# Design review: a minibinder for a Replication protein A OB fold protein

The target is the Replication protein A 70 kDa DNA-binding subunit B/D first OB fold domain-containing protein from Panicoideae.

Target sequence: MGDILIPSLMVGDCSHSLCVRASRLWEFLDPQDDSRLLHTDLVLLDEEGNSIHAQIYPPLCQQFSALLDEGAVYNLKYFLVRKANRFYKPVENCNMISFTKWTTVEVVLQIPPAFPVCTYNLTPIEQLQARVDYNEYFTDVVGVVSVISHVSSLRTRGRQAEVMKRTVTISNARYHLHSYPAIHSCWVPHTRM

Starting binder: MAELFAVVTLNPDRPDFPPLADVNADRLRIELIEAAGILTTSVFDADDRLLSESRARTENLPR

Folding the sequences together gives this model.
Amino acid sequence: MGDILIPSLMVGDCSHSLCVRASRLWEFLDPQDDSRLLHTDLVLLDEEGNSIHAQIYPPLCQQFSALLDEGAVYNLKYFLVRKANRFYKPVENCNMISFTKWTTVEVVLQIPPAFPVCTYNLTPIEQLQARVDYNEYFTDVVGVVSVISHVSSLRTRGRQAEVMKRTVTISNARYHLHSYPAIHSCWVPHTRM
Amino acid sequence: MAELFAVVTLNPDRPDFPPLADVNADRLRIELIEAAGILTTSVFDADDRLLSESRARTENLPR
């Protein structure tokens, strides 16, 4: 069948095609063993700005991470739709996508200019207290980059590997991103140094 | 001078995450530390409380 939009997905679907931007892409490592990748996560964004969380589990992570670049647009096929995790949701969708061994990822080169670039669940800082006992959603805070340090090298005894460090300072982290879409770039912390 | 905005994700599922009422987000400090092919990104509030930490293998980061 042809491409559908994210709200049309139903739990158990595995045969639909989506055209989506990989708006956010990150890895979740075992907190107690940083050599162990637990899963790779994405926020997918369709042409109407609907979003959905997606996860890739070992052993599939490396093959798909090699195909996916944050910000690029893909045709996805043969993914599984399931209920979203109850806690730590990056988006409000009640469904999410699991990549499977049959999932295909095909880059889209002819992207309409109006195809949305990002979506964030922005929370004013004064509302953070209301969420102290409620871990359902990630909180995204937006602010102005006021300082970017140079990259510095740090050495430790043993010389196992060079340690490189950069510090970025964010001020006024209470603004909503959509208030300034025409005049600003959006930077995210996981961008390579 | 165009302003550069950053979006910072706070992840309260960490066991050492402070109460949200104690977070001072007037300024956030982000430390990016790369060693041995791992990029560690740490977010601190204005009182140096750790709000978020993530790690990623640099071979898998977007360019």

Every structure and binding effect described here is predicted by computation, not measured.

## The first strand and nearby loops

Round 1 tests binder Phe5 to Asn with Ala36 to Thr. Predicted verdict: a loss. In the starting design, Phe5 lies in the first strand against target Val142, Val144 and Tyr180, while Ala36 sits in a binder loop without lasting contact. The variant cannot be placed reliably on the target. A small polar amide is plausibly a poor substitute for a ring on that hydrophobic patch, though the two replacements are not separated.

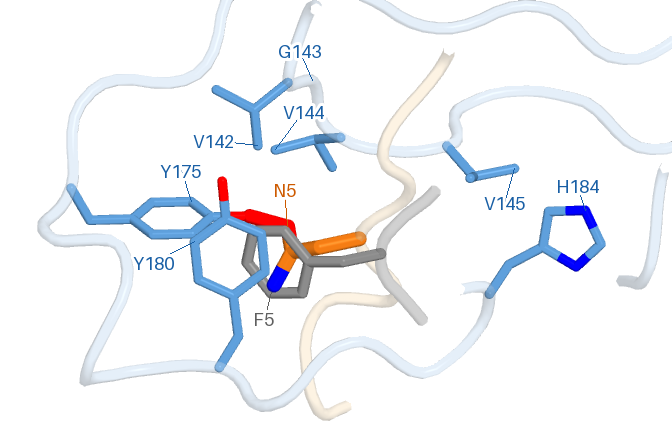
Binder Phe5 to Asn, with the old side chain gray, the new one orange, and target residues including Val142, Val144 and Tyr180 blue. These views use one predicted model apiece and draw its polar contacts as dashes; the description keeps to bonds found in a majority of the models.

In round 2, the binder carrying Asp13 to Tyr is predicted to outperform the starting design in binding. This loop position trades contact with target Tyr88 for contact with target Phe28, and an aromatic ring probably suits such neighbours better than a carboxylate. Elsewhere, binder Val7 gains target Ile183, and binder Leu28 gains target Val141 and Ile170. This design becomes the current lead.

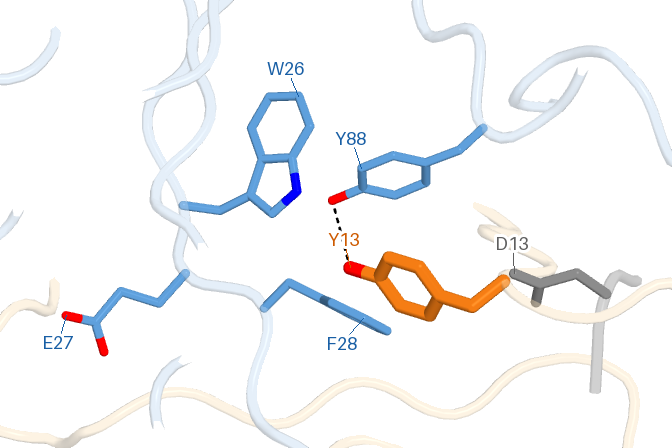
Binder Asp13 to Tyr, with target Trp26, Glu27, Phe28 and Tyr88.

Round 3 raises a flag on binder Ala6 to Ile: predicted affinity loss. Alanine, in the first strand, bonds to the backbone of target Gly143 and touches target Trp187. Isoleucine keeps both and also reaches target Val145, Ile170 and Ser185, but binder Phe5 loses its backbone hydrogen bond to target Trp187. The extra bulk may disturb the strand pairing, so Ala6 stays.

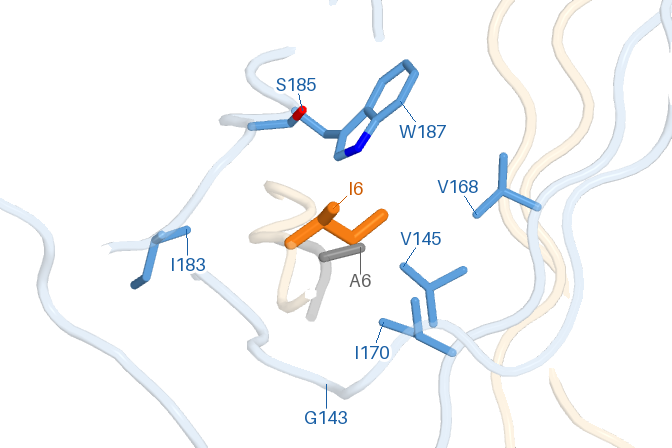
Binder Ala6 to Ile, with target Gly143, Val145, Ile170, Ser185 and Trp187.

I'd call round 4, binder Val7 to Pro with Leu28 to Ile, a heavy loser for predicted binding. Val7 pairs with the backbone of target Trp187. Binder Leu28, in the second strand, pairs with target Ile170 and rests against target Ile125, Leu128 and Val141. No dependable pose emerges for the variant. Proline lacks the amide hydrogen used in strand pairing, making it the likelier cause, but the isoleucine may contribute.

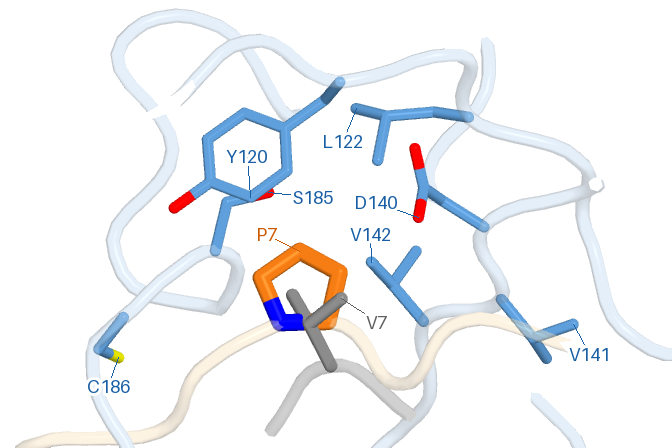
Binder Val7 to Pro, with target Tyr120, Leu122, Val142 and Cys186.

Round 5 tests binder Glu3 to Leu with Val23 to Glu. Computed verdict: a large loss. Both are loop positions, the first touching target Val144 and the second bonding through its backbone to target Gln129. The variant's placement is too uncertain to give new contacts, and the old ones do not explain the size of the loss. Neither replacement is kept.

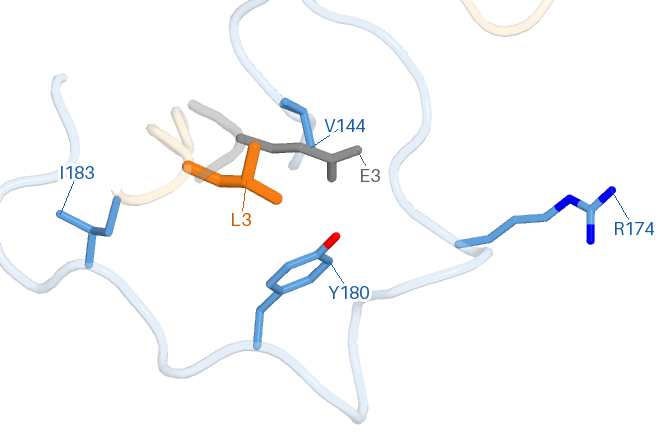
Binder Glu3 to Leu, with target Val144, Arg174, Tyr180 and Ile183.

## Across the fourth, second and first strands

With Arg57 to Asp in round 6, the binder is expected to underperform the current lead in binding. Arginine, in the fourth strand, hydrogen bonds to the backbone of target Ser35, and its own backbone bonds to target Glu27. Aspartate holds no stable contact, and binder Asn60 also loses its bond to target Glu27. A short acid probably lacks the reach and may be repelled by that glutamate.

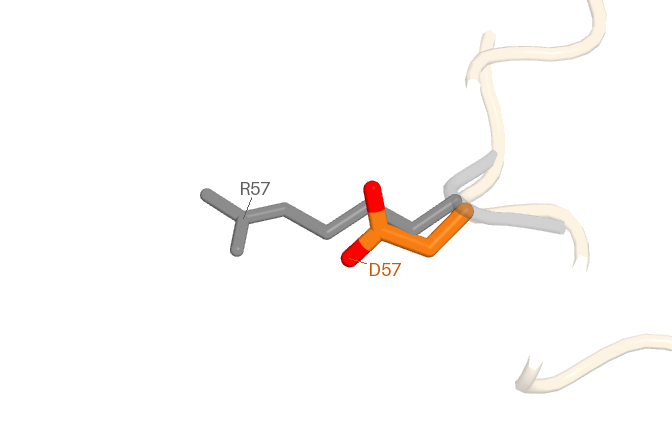
Binder Arg57 to Asp, with the old binder laid onto the new pose and no target residue near enough to draw.

The flag in round 7 is on binder Leu32 to Phe: lower modelled affinity. This second-strand position keeps its backbone bond to target Arg166 and its contact with target Pro189, but the ring meets target Val168 in place of Trp187. Binder Phe5 and Val7 both lose their backbone bonds to that tryptophan, suggesting that bulk on one strand can unsettle another.

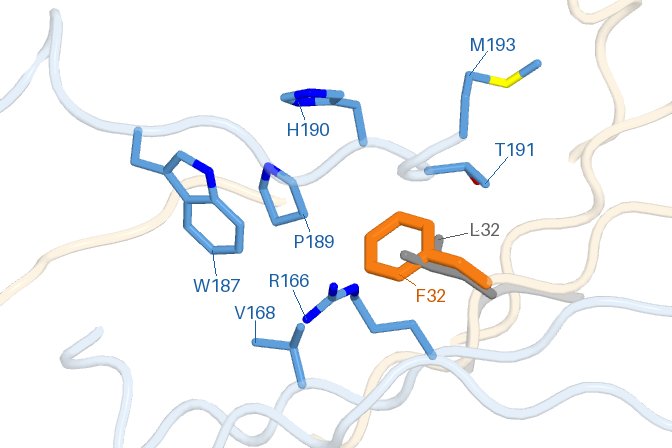
Binder Leu32 to Phe, with target Arg166, Val168, Trp187 and Pro189.

I'd rate round 8, binder Phe5 to Tyr with Ala6 to Ile, a major setback for predicted binding. In the current lead, Phe5 sits among target Val144, Leu177, Tyr180 and Pro181, and binder Ala6 touches target Trp187. The variant has no trustworthy pose. Since the isoleucine alone does less harm, the tyrosine appears to add to the damage, perhaps by bringing a hydroxyl into a largely nonpolar site.

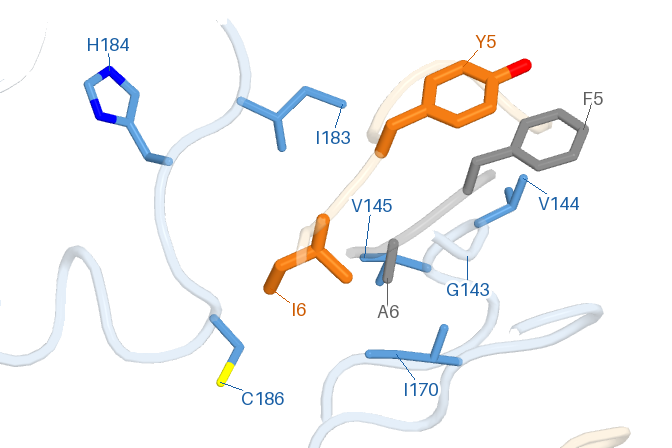
Binder Phe5 to Tyr and Ala6 to Ile, with target Gly143, Val144, Val145, Ile170 and Ile183.

Round 9 tests binder Ile33 to Glu. Predicted verdict: a gain. Isoleucine, in the second strand, lies against target Lys165, whereas glutamate touches both that lysine and target Val163. Binder Glu31 meanwhile gives up its salt bridge to the same lysine. An acid likely complements this positive spot better than a hydrocarbon does. Glu33 joins Tyr13 in the current lead.

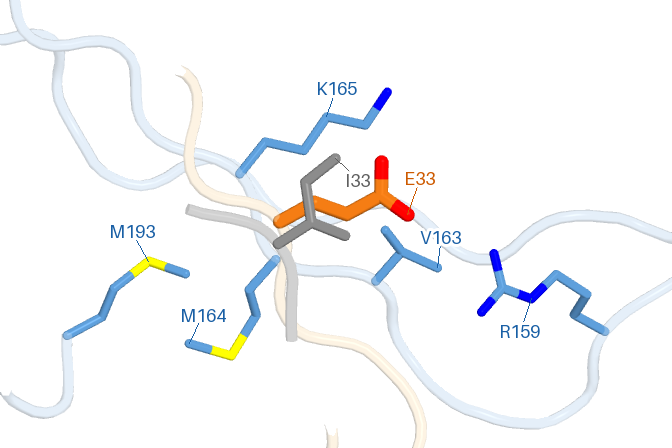
Binder Ile33 to Glu, with target Arg159, Val163 and Lys165.

Carrying Glu34 to Tyr in round 10, the binder falls far behind the current lead in predicted binding. This second-strand position retains its backbone bond to target Met164, and the ring adds packing against that residue. However, binder Leu32 loses target Met193, and binder Pro12 loses target Tyr137 and Phe138. The local gain may come at the cost of the wider fit, though the contacts leave the size of the drop unexplained.

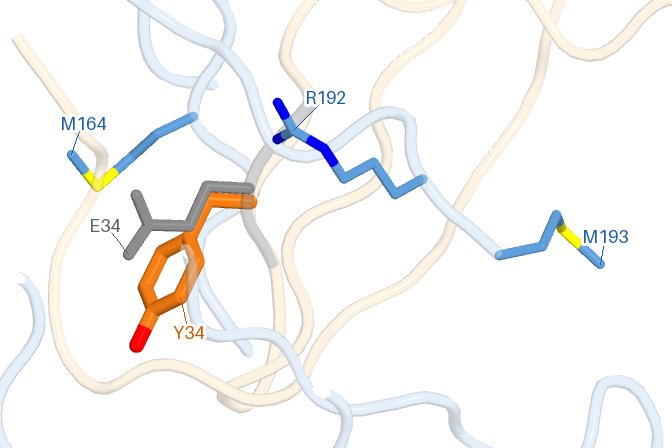
Binder Glu34 to Tyr, with target Met164, Arg192 and Met193.

## Side chains along the first strand

Round 11 puts a flag on binder Thr9 to Tyr: a computed drop in affinity. Threonine hydrogen bonds to target Arg24 and Asp140 and touches target Phe138. Tyrosine leans on target Arg24, Tyr120 and His190 but makes neither bond. The charged pair seems better served by a hydroxyl held close to the backbone.

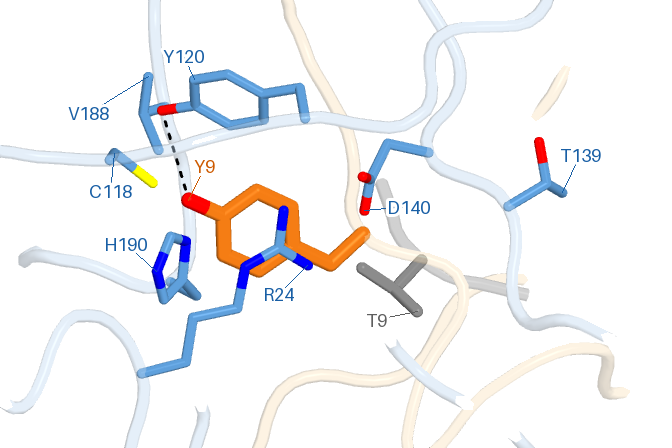
Binder Thr9 to Tyr, with target Arg24, Tyr120, Asp140 and His190.

I'd call round 12, binder Leu4 to Met with Leu10 to Phe, a loser for modelled binding. Both positions keep their partners: target Val145 for the first, and target Leu128, Thr139 and Val141 for the second. Elsewhere, binder Ile30 gains target Ile170 while binder Pro12 loses target Phe138. These small shifts do not explain the result, and neither replacement can be singled out.

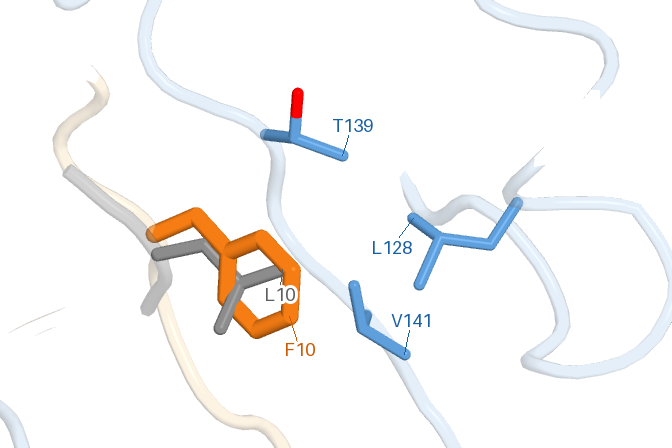
Binder Leu10 to Phe, with target Leu128, Thr139 and Val141.

Round 13 tests binder Val7 to Trp. Predicted verdict: a large loss. Valine fits among target Leu122, Asp140, Val142, Ile183 and Cys186 while pairing with the backbone of target Trp187. Tryptophan reaches target Arg24, Cys118 and Val188, but leaves Leu122 and Ile183 and forfeits the backbone bond. Read alongside the proline variant, this suggests a need for a compact residue that preserves strand pairing.

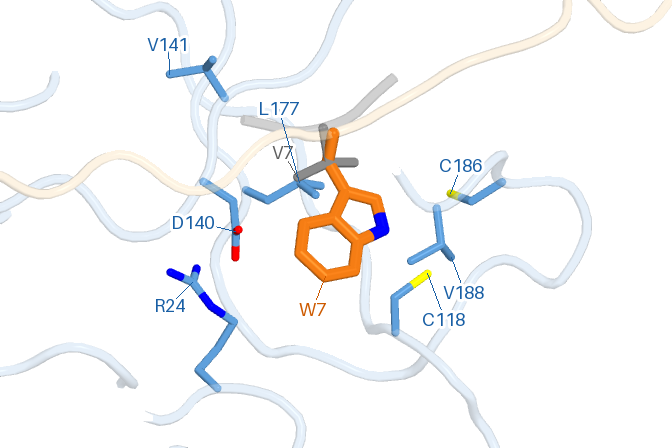
Binder Val7 to Trp, with target Arg24, Cys118, Asp140, Cys186 and Val188.

## Loop contacts and strand edges

In round 14, the binder with Pro12 to Gly and Ser54 to Glu outperforms the current lead in predicted binding. The loop proline contacts target Asn135 through Phe138, whereas glycine only grazes Asn135. In the fourth strand, serine has no regular partner, but glutamate lies against target Trp26 and hydrogen bonds to target His190. Those new contacts could explain the gain, as could a freer loop, and neither replacement is tested alone. Both enter the current lead.

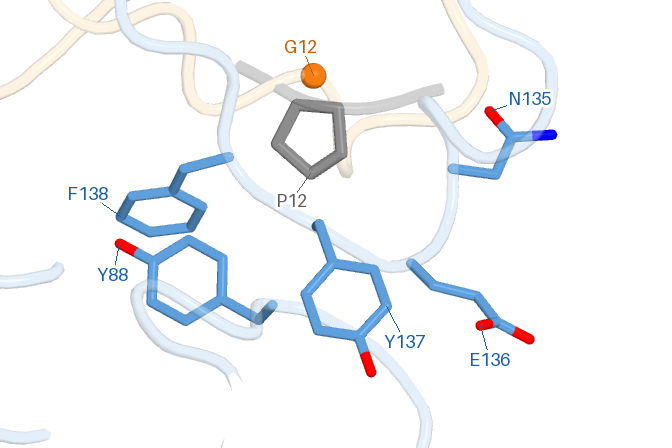
Binder Pro12 to Gly, with target Asn135, Glu136, Tyr137 and Phe138.

Round 15 flags binder Arg29 to Lys with Glu34 to Leu: an expected loss of affinity. The two second-strand positions keep their respective contacts with target Thr167 and Met164. Elsewhere, binder Leu32 stops packing against target Arg166, and binder Thr58 loses its bond to target Arg192. As in round 10, a more hydrophobic residue displaces Glu34, hinting that a polar one suits the position, but the lysine may share the cost.

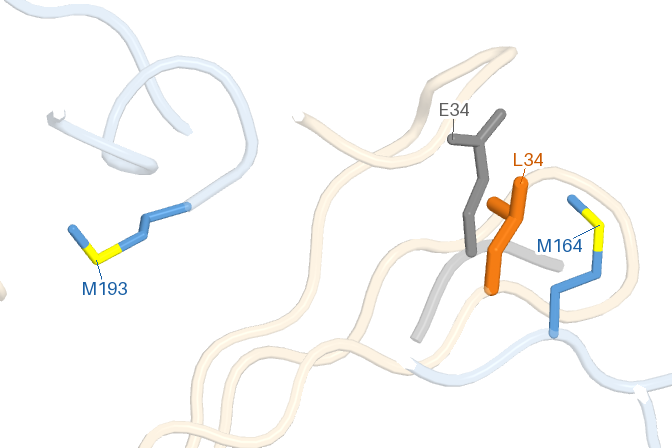
Binder Glu34 to Leu, with target Met164 and Met193.

I'd judge round 16, binder Leu4 to Glu, a loser by a wide margin for predicted binding. Leucine both pairs with the backbone of target Val145 and nestles against it. With glutamate, the binder finds no well-defined position on the target. Methionine preserves these contacts in round 12, so a charge beside the valine is the probable difficulty.

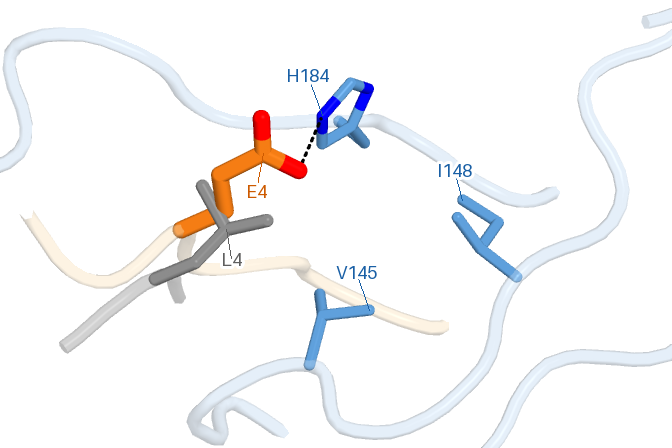
Binder Leu4 to Glu, with target Val145, Ile148 and His184.

Round 17 tests binder Leu10 to Tyr. Computed verdict: a large loss. Tyrosine keeps the backbone bond to target Thr139 and the contact with target Val141, but both it and binder Leu20 lose target Leu128. The phenylalanine variant also fares worse, so a ring may fit this site less well than leucine, with the hydroxyl possibly adding a penalty.

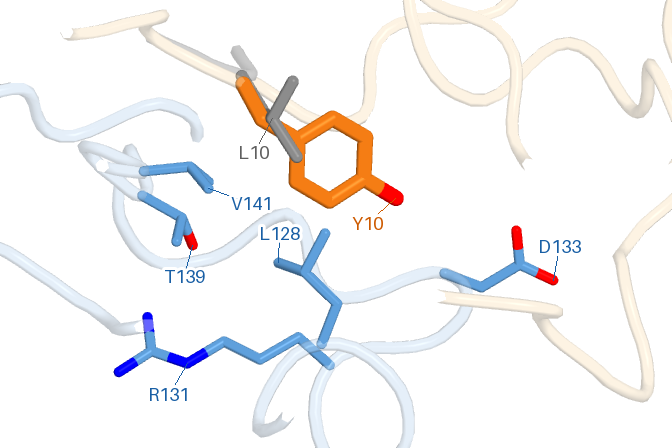
Binder Leu10 to Tyr, with target Leu128, Arg131, Thr139 and Val141.

## The whole interface

The best design is the lead from round 14, carrying Pro12 to Gly, Asp13 to Tyr, Ile33 to Glu and Ser54 to Glu. It is predicted to bind far better than the starting design, and its interface is modelled with confidence.

Final binder: MAELFAVVTLNGYRPDFPPLADVNADRLRIELEEAAGILTTSVFDADDRLLSEERARTENLPR

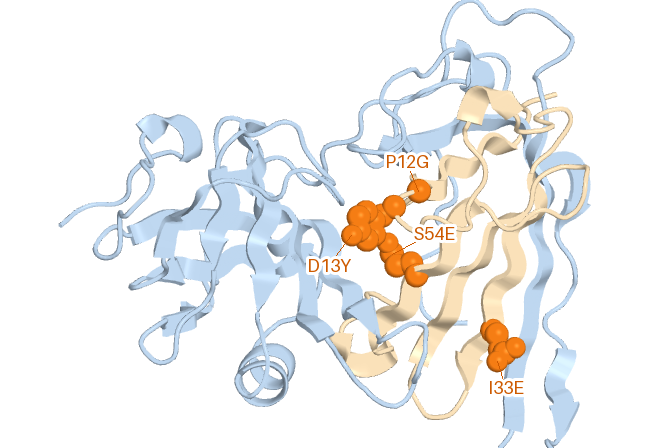
The final complex, with the target pale blue, the binder pale orange, and side chains that differ from the start as orange spheres.

The predictions favor a binder that keeps two strands paired with the target's backbone. The first, binder Leu4 to Leu10, bonds to target Val145, Gly143, Val141, Thr139 and Trp187. Its preferred side chains are leucine at positions 4 and 10, phenylalanine at 5, a small alanine at 6, a compact valine at 7, and threonine at 9 for target Arg24 and Asp140. The second, binder Leu28 to Glu34, bonds to target Ile170, Val168, Arg166 and Met164, and does best among the variants tried with leucine at 32 and glutamate at 34.

The predicted gains lie around this core. They favor an aromatic residue at binder position 13, which rests on target Tyr88 in the final model, and an acid at 33, which there forms a salt bridge with target Lys165. Binder Gly12 and Glu54 are supported only as a pair. Binder Arg57 is worth keeping opposite target Glu27.

The same predictions argue against acids at binder positions 4 and 57, probably against proline within the first strand, and against extra bulk at 6, 7, 9, 10, 32 and 34. Larger side chains at those positions often find new contacts, yet predicted binding falls, in several cases alongside the loss of hydrogen bonds that hold the first strand in place.